The target is a DUF4325 domain-containing protein from Bacteroides.

Target sequence: MTISILSDFNESPGPRYCKQGKASGEEFYHKILNSKFADAIKSKQKLQLNLDGTDGYMSSFWDEAIGNLVFDFSSQKVNEYLEIISKEEPVWKELIFKSIIPEWEERRIKNDTPKKTSQNDHKAWFRLVNGQLEQKIWISSSVV

Starting minibinder sequence: MTRRQLIKRIYKLARQLIKGGHEEVAENLGLVFQKIRDGRGTEEELRRATEESAAEALAEVSDPDLRSAIEEIRELMLELA

Predicted structure:
Amino acid sequence: MTISILSDFNESPGPRYCKQGKASGEEFYHKILNSKFADAIKSKQKLQLNLDGTDGYMSSFWDEAIGNLVFDFSSQKVNEYLEIISKEEPVWKELIFKSIIPEWEERRIKNDTPKKTSQNDHKAWFRLVNGQLEQKIWISSSVV
Amino acid sequence: MTRRQLIKRIYKLARQLIKGGHEEVAENLGLVFQKIRDGRGTEEELRRATEESAAEALAEVSDPDLRSAIEEIRELMLELA
């Protein structure tokens, strides 16, 4: 399974949150990445993200998109099923696997929920709960 | 340089800030840059925002190579605006 950011999402990816502008990491996660990753788990196939051909990325784009993925599926599943193709800019693969994923695993364990800036506009999304994929509108909670 | 080449060069320079551990600096510059790329503001507003964000970035960064990257980002953003 392969997602091309250039052809399947946007040629010039945007900021972290939907409120900050178009083609955000928040938007990419909820519109494309979440369901495709759930499908990869269901089919026992790796999901490849091809980052090449775009104008470039803000690190916050990938921090938000991949951070949400780690929060909903755990770093174990993300490391197992996610592959990054970034031949033009190898730094993104390194940042994602060496920094973003481990830091967000800590947030996941602490239940430090990702911010949603258009939560009411997001359709139900998948989360791995006790080994099972559940799909619903997950309510952000600051309750410990 | 073409518009696309300017945009790609700005992204490339911002990556140096990320690799240097200045992700928040790169984020703040990037938000102004994306307003310029998308034409969201008057030329005067965008040039002012460019100067202000570059000054804030230079206040946070001491590494000479990264400071040089910030100065180049500023110049390219002004050209793009």

All structures and effects on binding described here are computed predictions, plausible but not measured.

## Trial 1: Binder positions 18 and 37

Once Ile18Lys + Arg37Glu is made, the binder is predicted to grip far more loosely than the starting design, which remains the running best. Ile18, on helix 1, lies against target Trp92, and Arg37, on helix 2, hydrogen-bonds to target Ser12. The variant cannot be placed reliably. Either edit could be responsible: lysine brings charge to a nonpolar contact, and glutamate cannot donate arginine's hydrogen bonds.

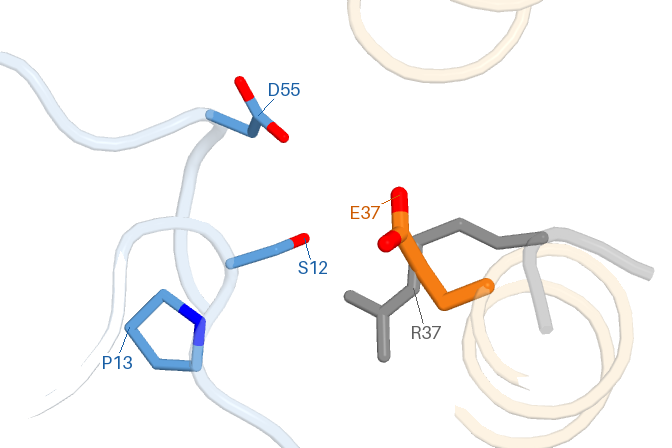
Arg37Glu laid onto the earlier pose, with the old side chain gray, the new one orange, and target Ser12, Pro13 and Asp55 blue. Here and below, any dashes link polar atoms that lie close in one sampled model; the text follows the consensus of the predictions, so the two can differ.

## Trial 2: Binder positions 11, 19 and 30

Introduce Tyr11His + Lys19Val + Gly30Trp and you get a large decline in predicted binding. Tyr11, on helix 1, hydrogen-bonds to the target's Pro13 backbone and rests on its Asp55, Gly56 and Tyr57. Histidine leaves Pro13 and Asp55, bonding instead to target Glu89 and the Tyr57 backbone. Val19 loses lysine's contact with target Val91, while Trp30 leans on target Met58. Their effects cannot be separated.

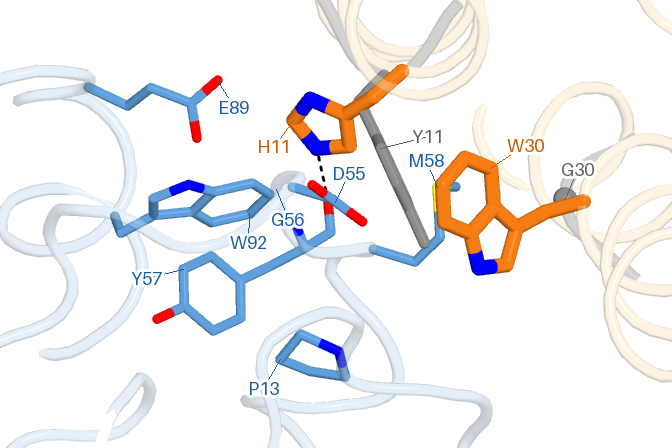
Tyr11His and Gly30Trp near target Pro13, Asp55, Tyr57, Met58 and Glu89.

## Trial 3: Binder position 27

The Glu27Trp variant is assessed here, and its modelled binding is far weaker than the running best's. Glu27, on helix 2, hydrogen-bonds to target Ser60. With tryptophan, no dependable complex emerges, perhaps because the bulky ring fits poorly at this polar spot.

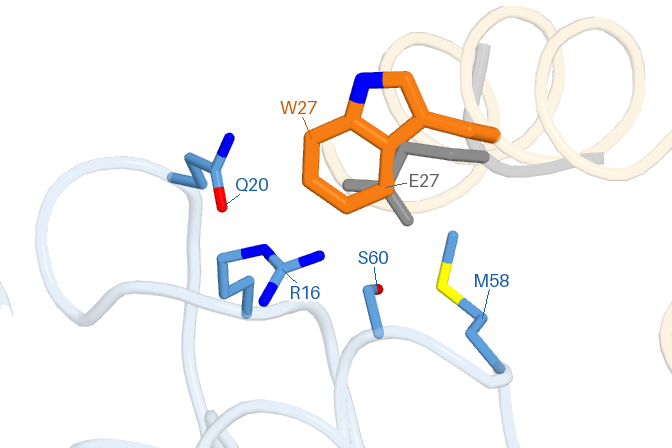
Glu27Trp beside target Arg16, Gln20, Met58 and Ser60.

## Trial 4: Binder positions 11 and 27

Carrying Tyr11Thr + Glu27Val, the binder is expected to bind much worse than the running best. Its placement is uncertain, but threonine is probably too short to reach target Pro13, and valine's side chain cannot hydrogen-bond to target Ser60.

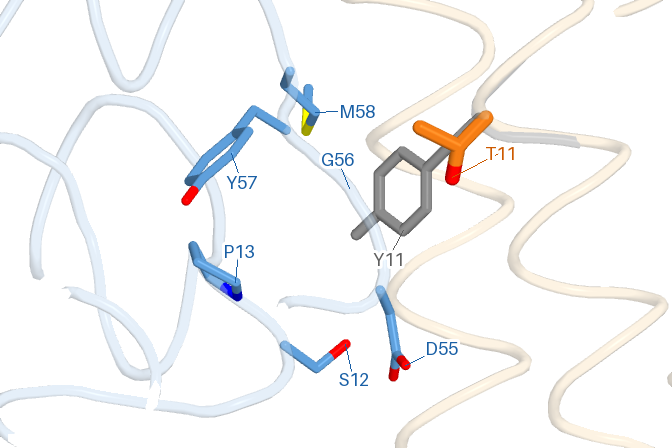
Tyr11Thr overlaid on the earlier pose, near target Pro13 and Asp55 to Met58.

## Trial 5: Binder position 11

Tyr11Asn weakens predicted binding. Asparagine bonds to the target's Asp55 backbone and touches its Gly56, but gives up Pro13 and Tyr57. A small polar group apparently cannot replace tyrosine's reach and broad ring.

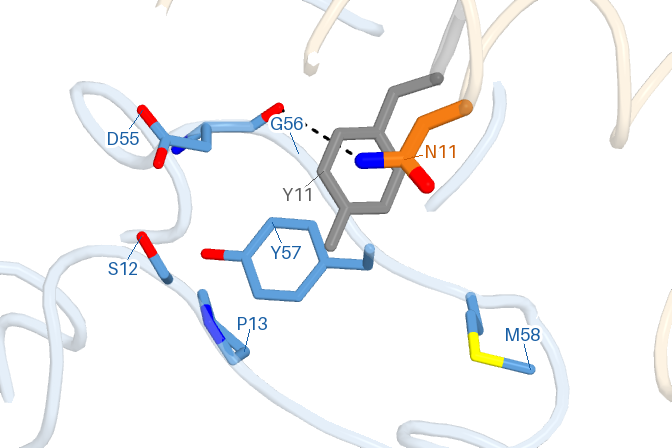
Tyr11Asn with target Pro13, Asp55, Gly56 and Tyr57.

## Trial 6: Binder positions 18, 27 and 30

Once Ile18Trp + Glu27Pro + Gly30Ser is made, the binder is predicted to grip more tightly, and this variant becomes the running best. Where isoleucine meets only target Trp92, Trp18 also covers target Ser59, Val91 and Leu95. Pro27 forfeits the bond to target Ser60, and Ser30, like glycine, just grazes target Met58. Elsewhere, binder Phe33 reaches Met58, and binder Asp38 bonds to the target's Lys22 backbone. Wider packing may outweigh the lost bond, but no edit can be credited alone.

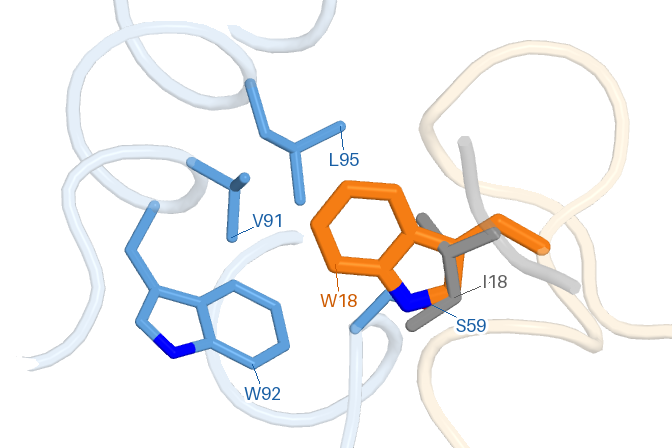
Ile18Trp with target Ser59, Val91, Trp92 and Leu95.

## Trial 7: Binder positions 8 and 11

Introduce Lys8Met + Tyr11Val and the result is a steep decline in computed binding. Both original residues lie against target Asp55, and the variant has no trustworthy pose. Removing a positive charge near that aspartate could hurt, as could losing the ring.

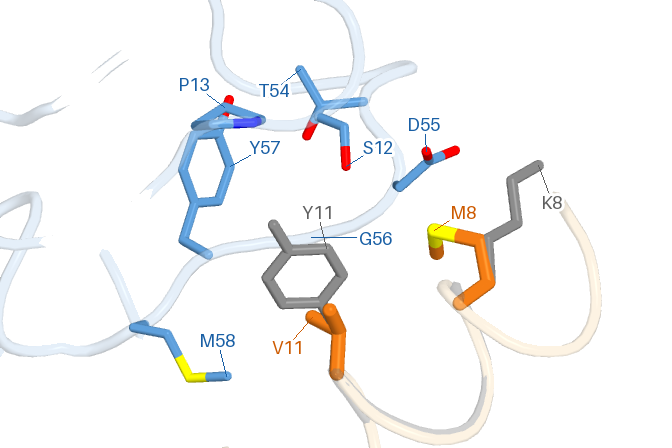
Lys8Met and Tyr11Val superimposed on the earlier pose, near target Pro13 and Thr54 to Met58.

## Trial 8: Binder position 24

For the Glu24His variant, predicted binding is weaker than that of the running best. Glu24, on helix 2, only brushes target Met58, Ser59 and Ser60, and histidine makes no lasting contact. Binder Arg4 also loses its bond to the target's Gly53 backbone. These small changes do not clearly explain the result.

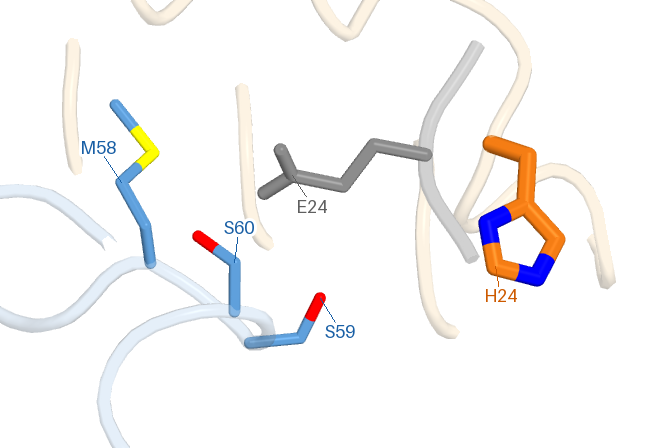
Glu24His beside target Met58, Ser59 and Ser60.

## Trial 9: Binder position 38

Carrying Asp38Leu, the binder is modelled as binding far worse than the running best. Asp38, on helix 2, rests against target Lys22 and hydrogen-bonds to its backbone. The variant finds no convincing placement, plausibly because leucine's side chain offers neither a hydrogen-bond acceptor nor a negative charge.

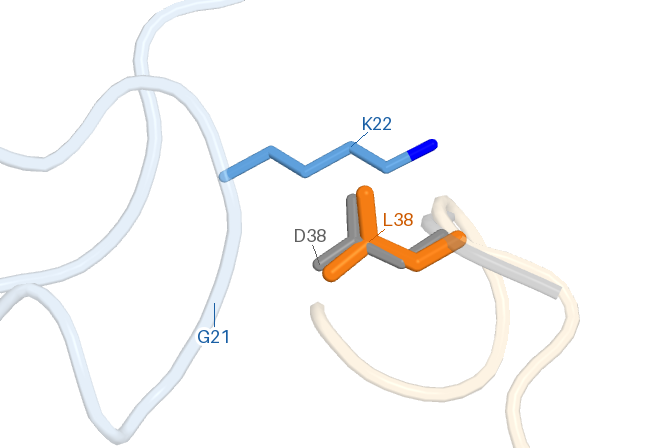
Asp38Leu laid onto the earlier pose, beside target Gly21 and Lys22.

## Trial 10: Binder positions 4, 15 and 37

Arg4Lys + Arg15Glu + Arg37Asp greatly weakens predicted binding. On helix 1, Arg4 forms a salt bridge with target Asp55, as does Arg15 with target Glu89. Arg37 bonds to the target backbone at Ser12 and Pro13. The new contacts are uncertain, but Glu15 would likely repel Glu89, and Asp37 cannot stand in as a hydrogen-bond donor.

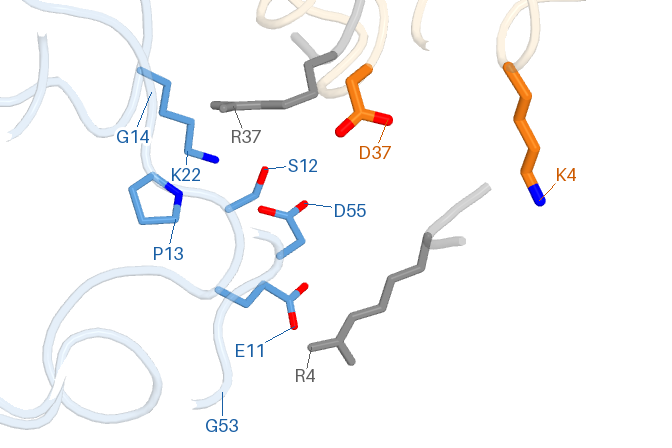
Arg4Lys and Arg37Asp with target Glu11, Ser12, Pro13, Gly53 and Asp55.

## Trial 11: Binder position 11

Once Tyr11His is made alone, the expected grip is far looser than the running best's. Histidine stays on target Asp55, Gly56 and Tyr57 and bonds to the Asp55 backbone, but loses target Pro13 and Met58. Binder Asp38 also lets go of target Lys22. An aromatic ring as such seems insufficient, so tyrosine's length and hydroxyl probably matter.

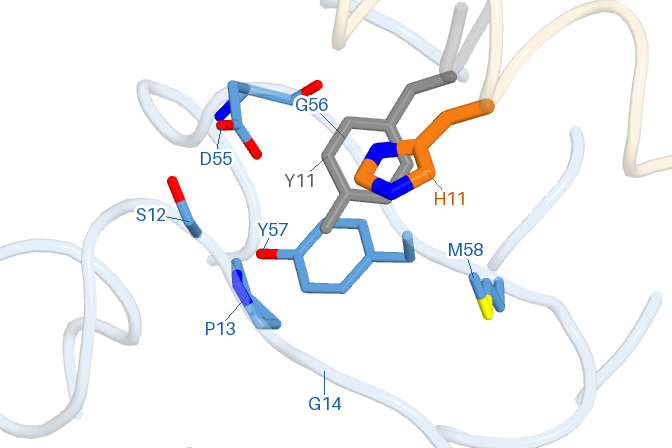
Tyr11His among target Pro13 and Asp55 to Met58.

## Trial 12: Binder positions 11 and 31

Introduce Tyr11Val + Leu31Thr and what you get is a sharp fall in modelled binding. Valine touches target Gly56, Tyr57 and Met58 but misses Pro13 and Asp55. On helix 2, Thr31 drops leucine's contact with target Gln20. The binder also settles differently, perhaps because both side chains are smaller.

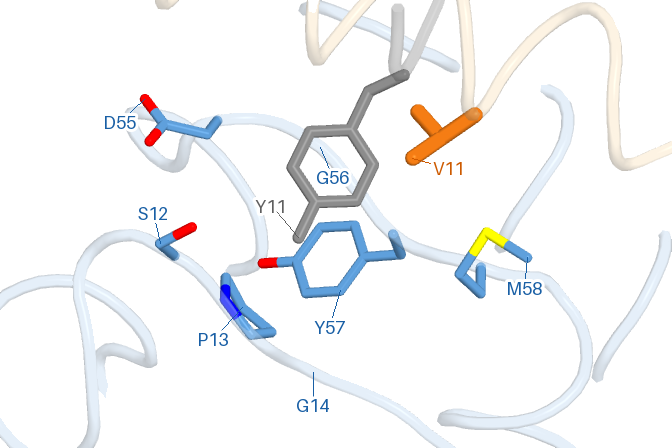
Tyr11Val with target Pro13 and Asp55 to Met58.

## Trial 13: Binder positions 15, 22 and 34

The variant assessed here is Arg15Phe + His22Lys + Gln34Tyr, and its predicted binding is on par with that of the running best, so it is not carried forward. Phe15 gives up the salt bridge to target Glu89 and lies on target Val91 and Trp92. In a binder loop, Lys22 forms a salt bridge with target Glu103 in place of histidine's hydrogen bond. Tyr34 keeps glutamine's contacts with target Gly14 and Pro15 and adds Met58. Gains and losses may cancel.

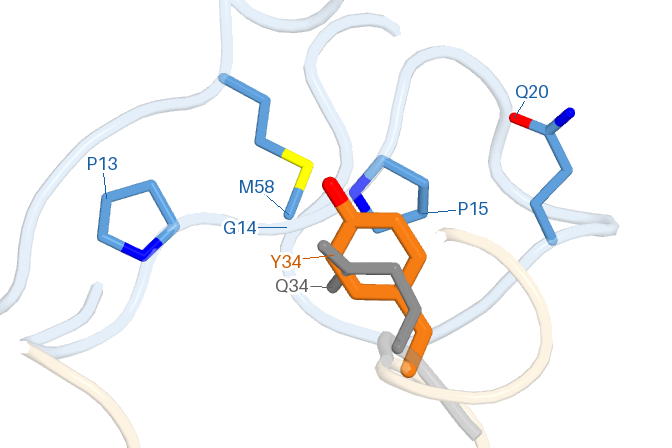
Gln34Tyr near target Gly14, Pro15 and Met58.

## Trial 14: Binder position 34

Carrying Gln34Phe, the binder is predicted to bind better, and it becomes the running best. From helix 2, phenylalanine spans target Gly14, Pro15 and now Met58, a largely nonpolar surface that probably suits a ring better than an amide. Binder Glu24 also gains a bond to target Ser60. Tyrosine covers the same surface in trial 13, where its hydroxyl or the accompanying edits may offset the benefit.

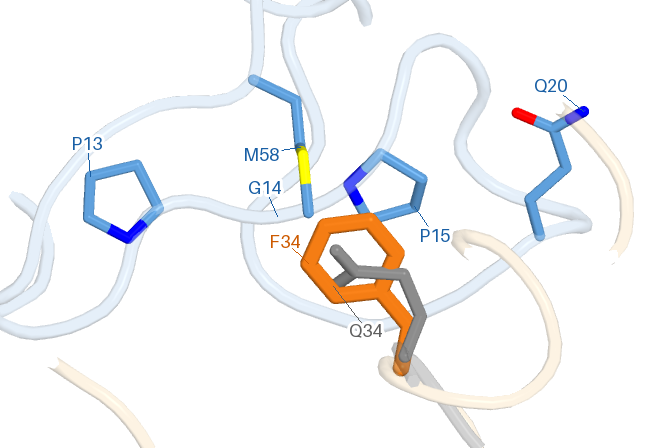
Gln34Phe near target Gly14, Pro15 and Met58.

## Trial 15: Binder positions 4 and 11

Arg4Tyr + Tyr11Lys severely weakens computed binding and leaves the pose unresolved. Tyr4 cannot reproduce the salt bridge to target Asp55, and flexible Lys11 lacks the flat ring that lies along target Asp55 to Met58. Both losses may contribute.

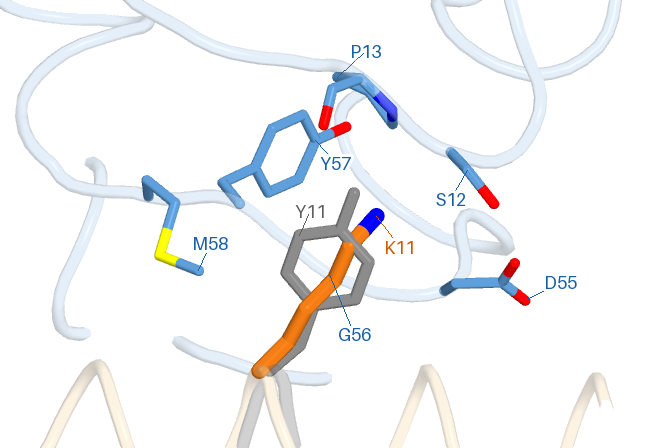
Tyr11Lys overlaid on the earlier pose, near target Pro13 and Asp55 to Met58.

## Trial 16: Binder positions 18 and 27

Once Trp18Ile + Pro27Glu is made, the binder is expected to grip more tightly than the running best, and both restored starting residues are kept. Ile18 gives up tryptophan's packing against target Ser59 and Leu95 and only skims the surface. Glu27 regains its hydrogen bond to target Ser60, and binder Glu23 bonds to Ser59. These bonds, and removing proline from a helix, plausibly outweigh the lost packing, though neither edit is tested alone.

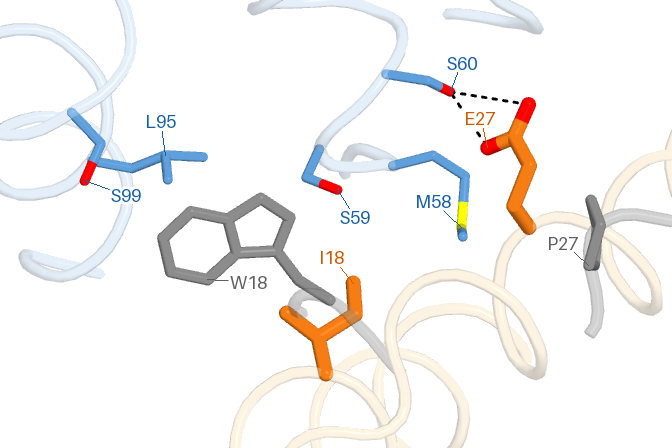
Trp18Ile and Pro27Glu with target Met58, Ser59, Ser60 and Leu95.

## What this target wants

The overall best is the trial 16 design, which differs from the start by Gly30Ser + Gln34Phe and is predicted to bind far better.

Final sequence: MTRRQLIKRIYKLARQLIKGGHEEVAENLSLVFFKIRDGRGTEEELRRATEESAAEALAEVSDPDLRSAIEEIRELMLELA

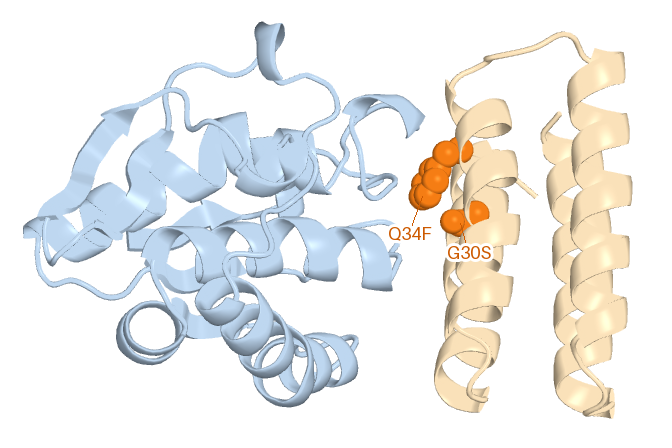
The final complex, with the target pale blue, the binder pale orange, and the side chains that differ from the start as orange spheres.

On binder helix 1, the predictions favor tyrosine at position 11, bonded to the target's Pro13 backbone and lying along its Asp55 to Tyr57 loop. Every variant that replaces it fares worse. Binder Arg4 and Arg15 complement target Asp55 and Glu89, although Phe15 is tolerated in one combination, and position 18 does not need a large ring.

On helix 2, they favor phenylalanine at 34 against target Gly14, Pro15 and Met58, flanked by hydrogen-bonding residues: Glu27 for target Ser60, Arg37 for the target's Ser12 backbone and Asp38 for its Lys22 backbone. Binder Ser30 ends up against Met58, but its own contribution is untested.

The predictions argue against tryptophan at binder position 27, histidine at 24 and leucine at 38. On the less certain evidence of combined edits, they also disfavor acidic residues at 15 and 37.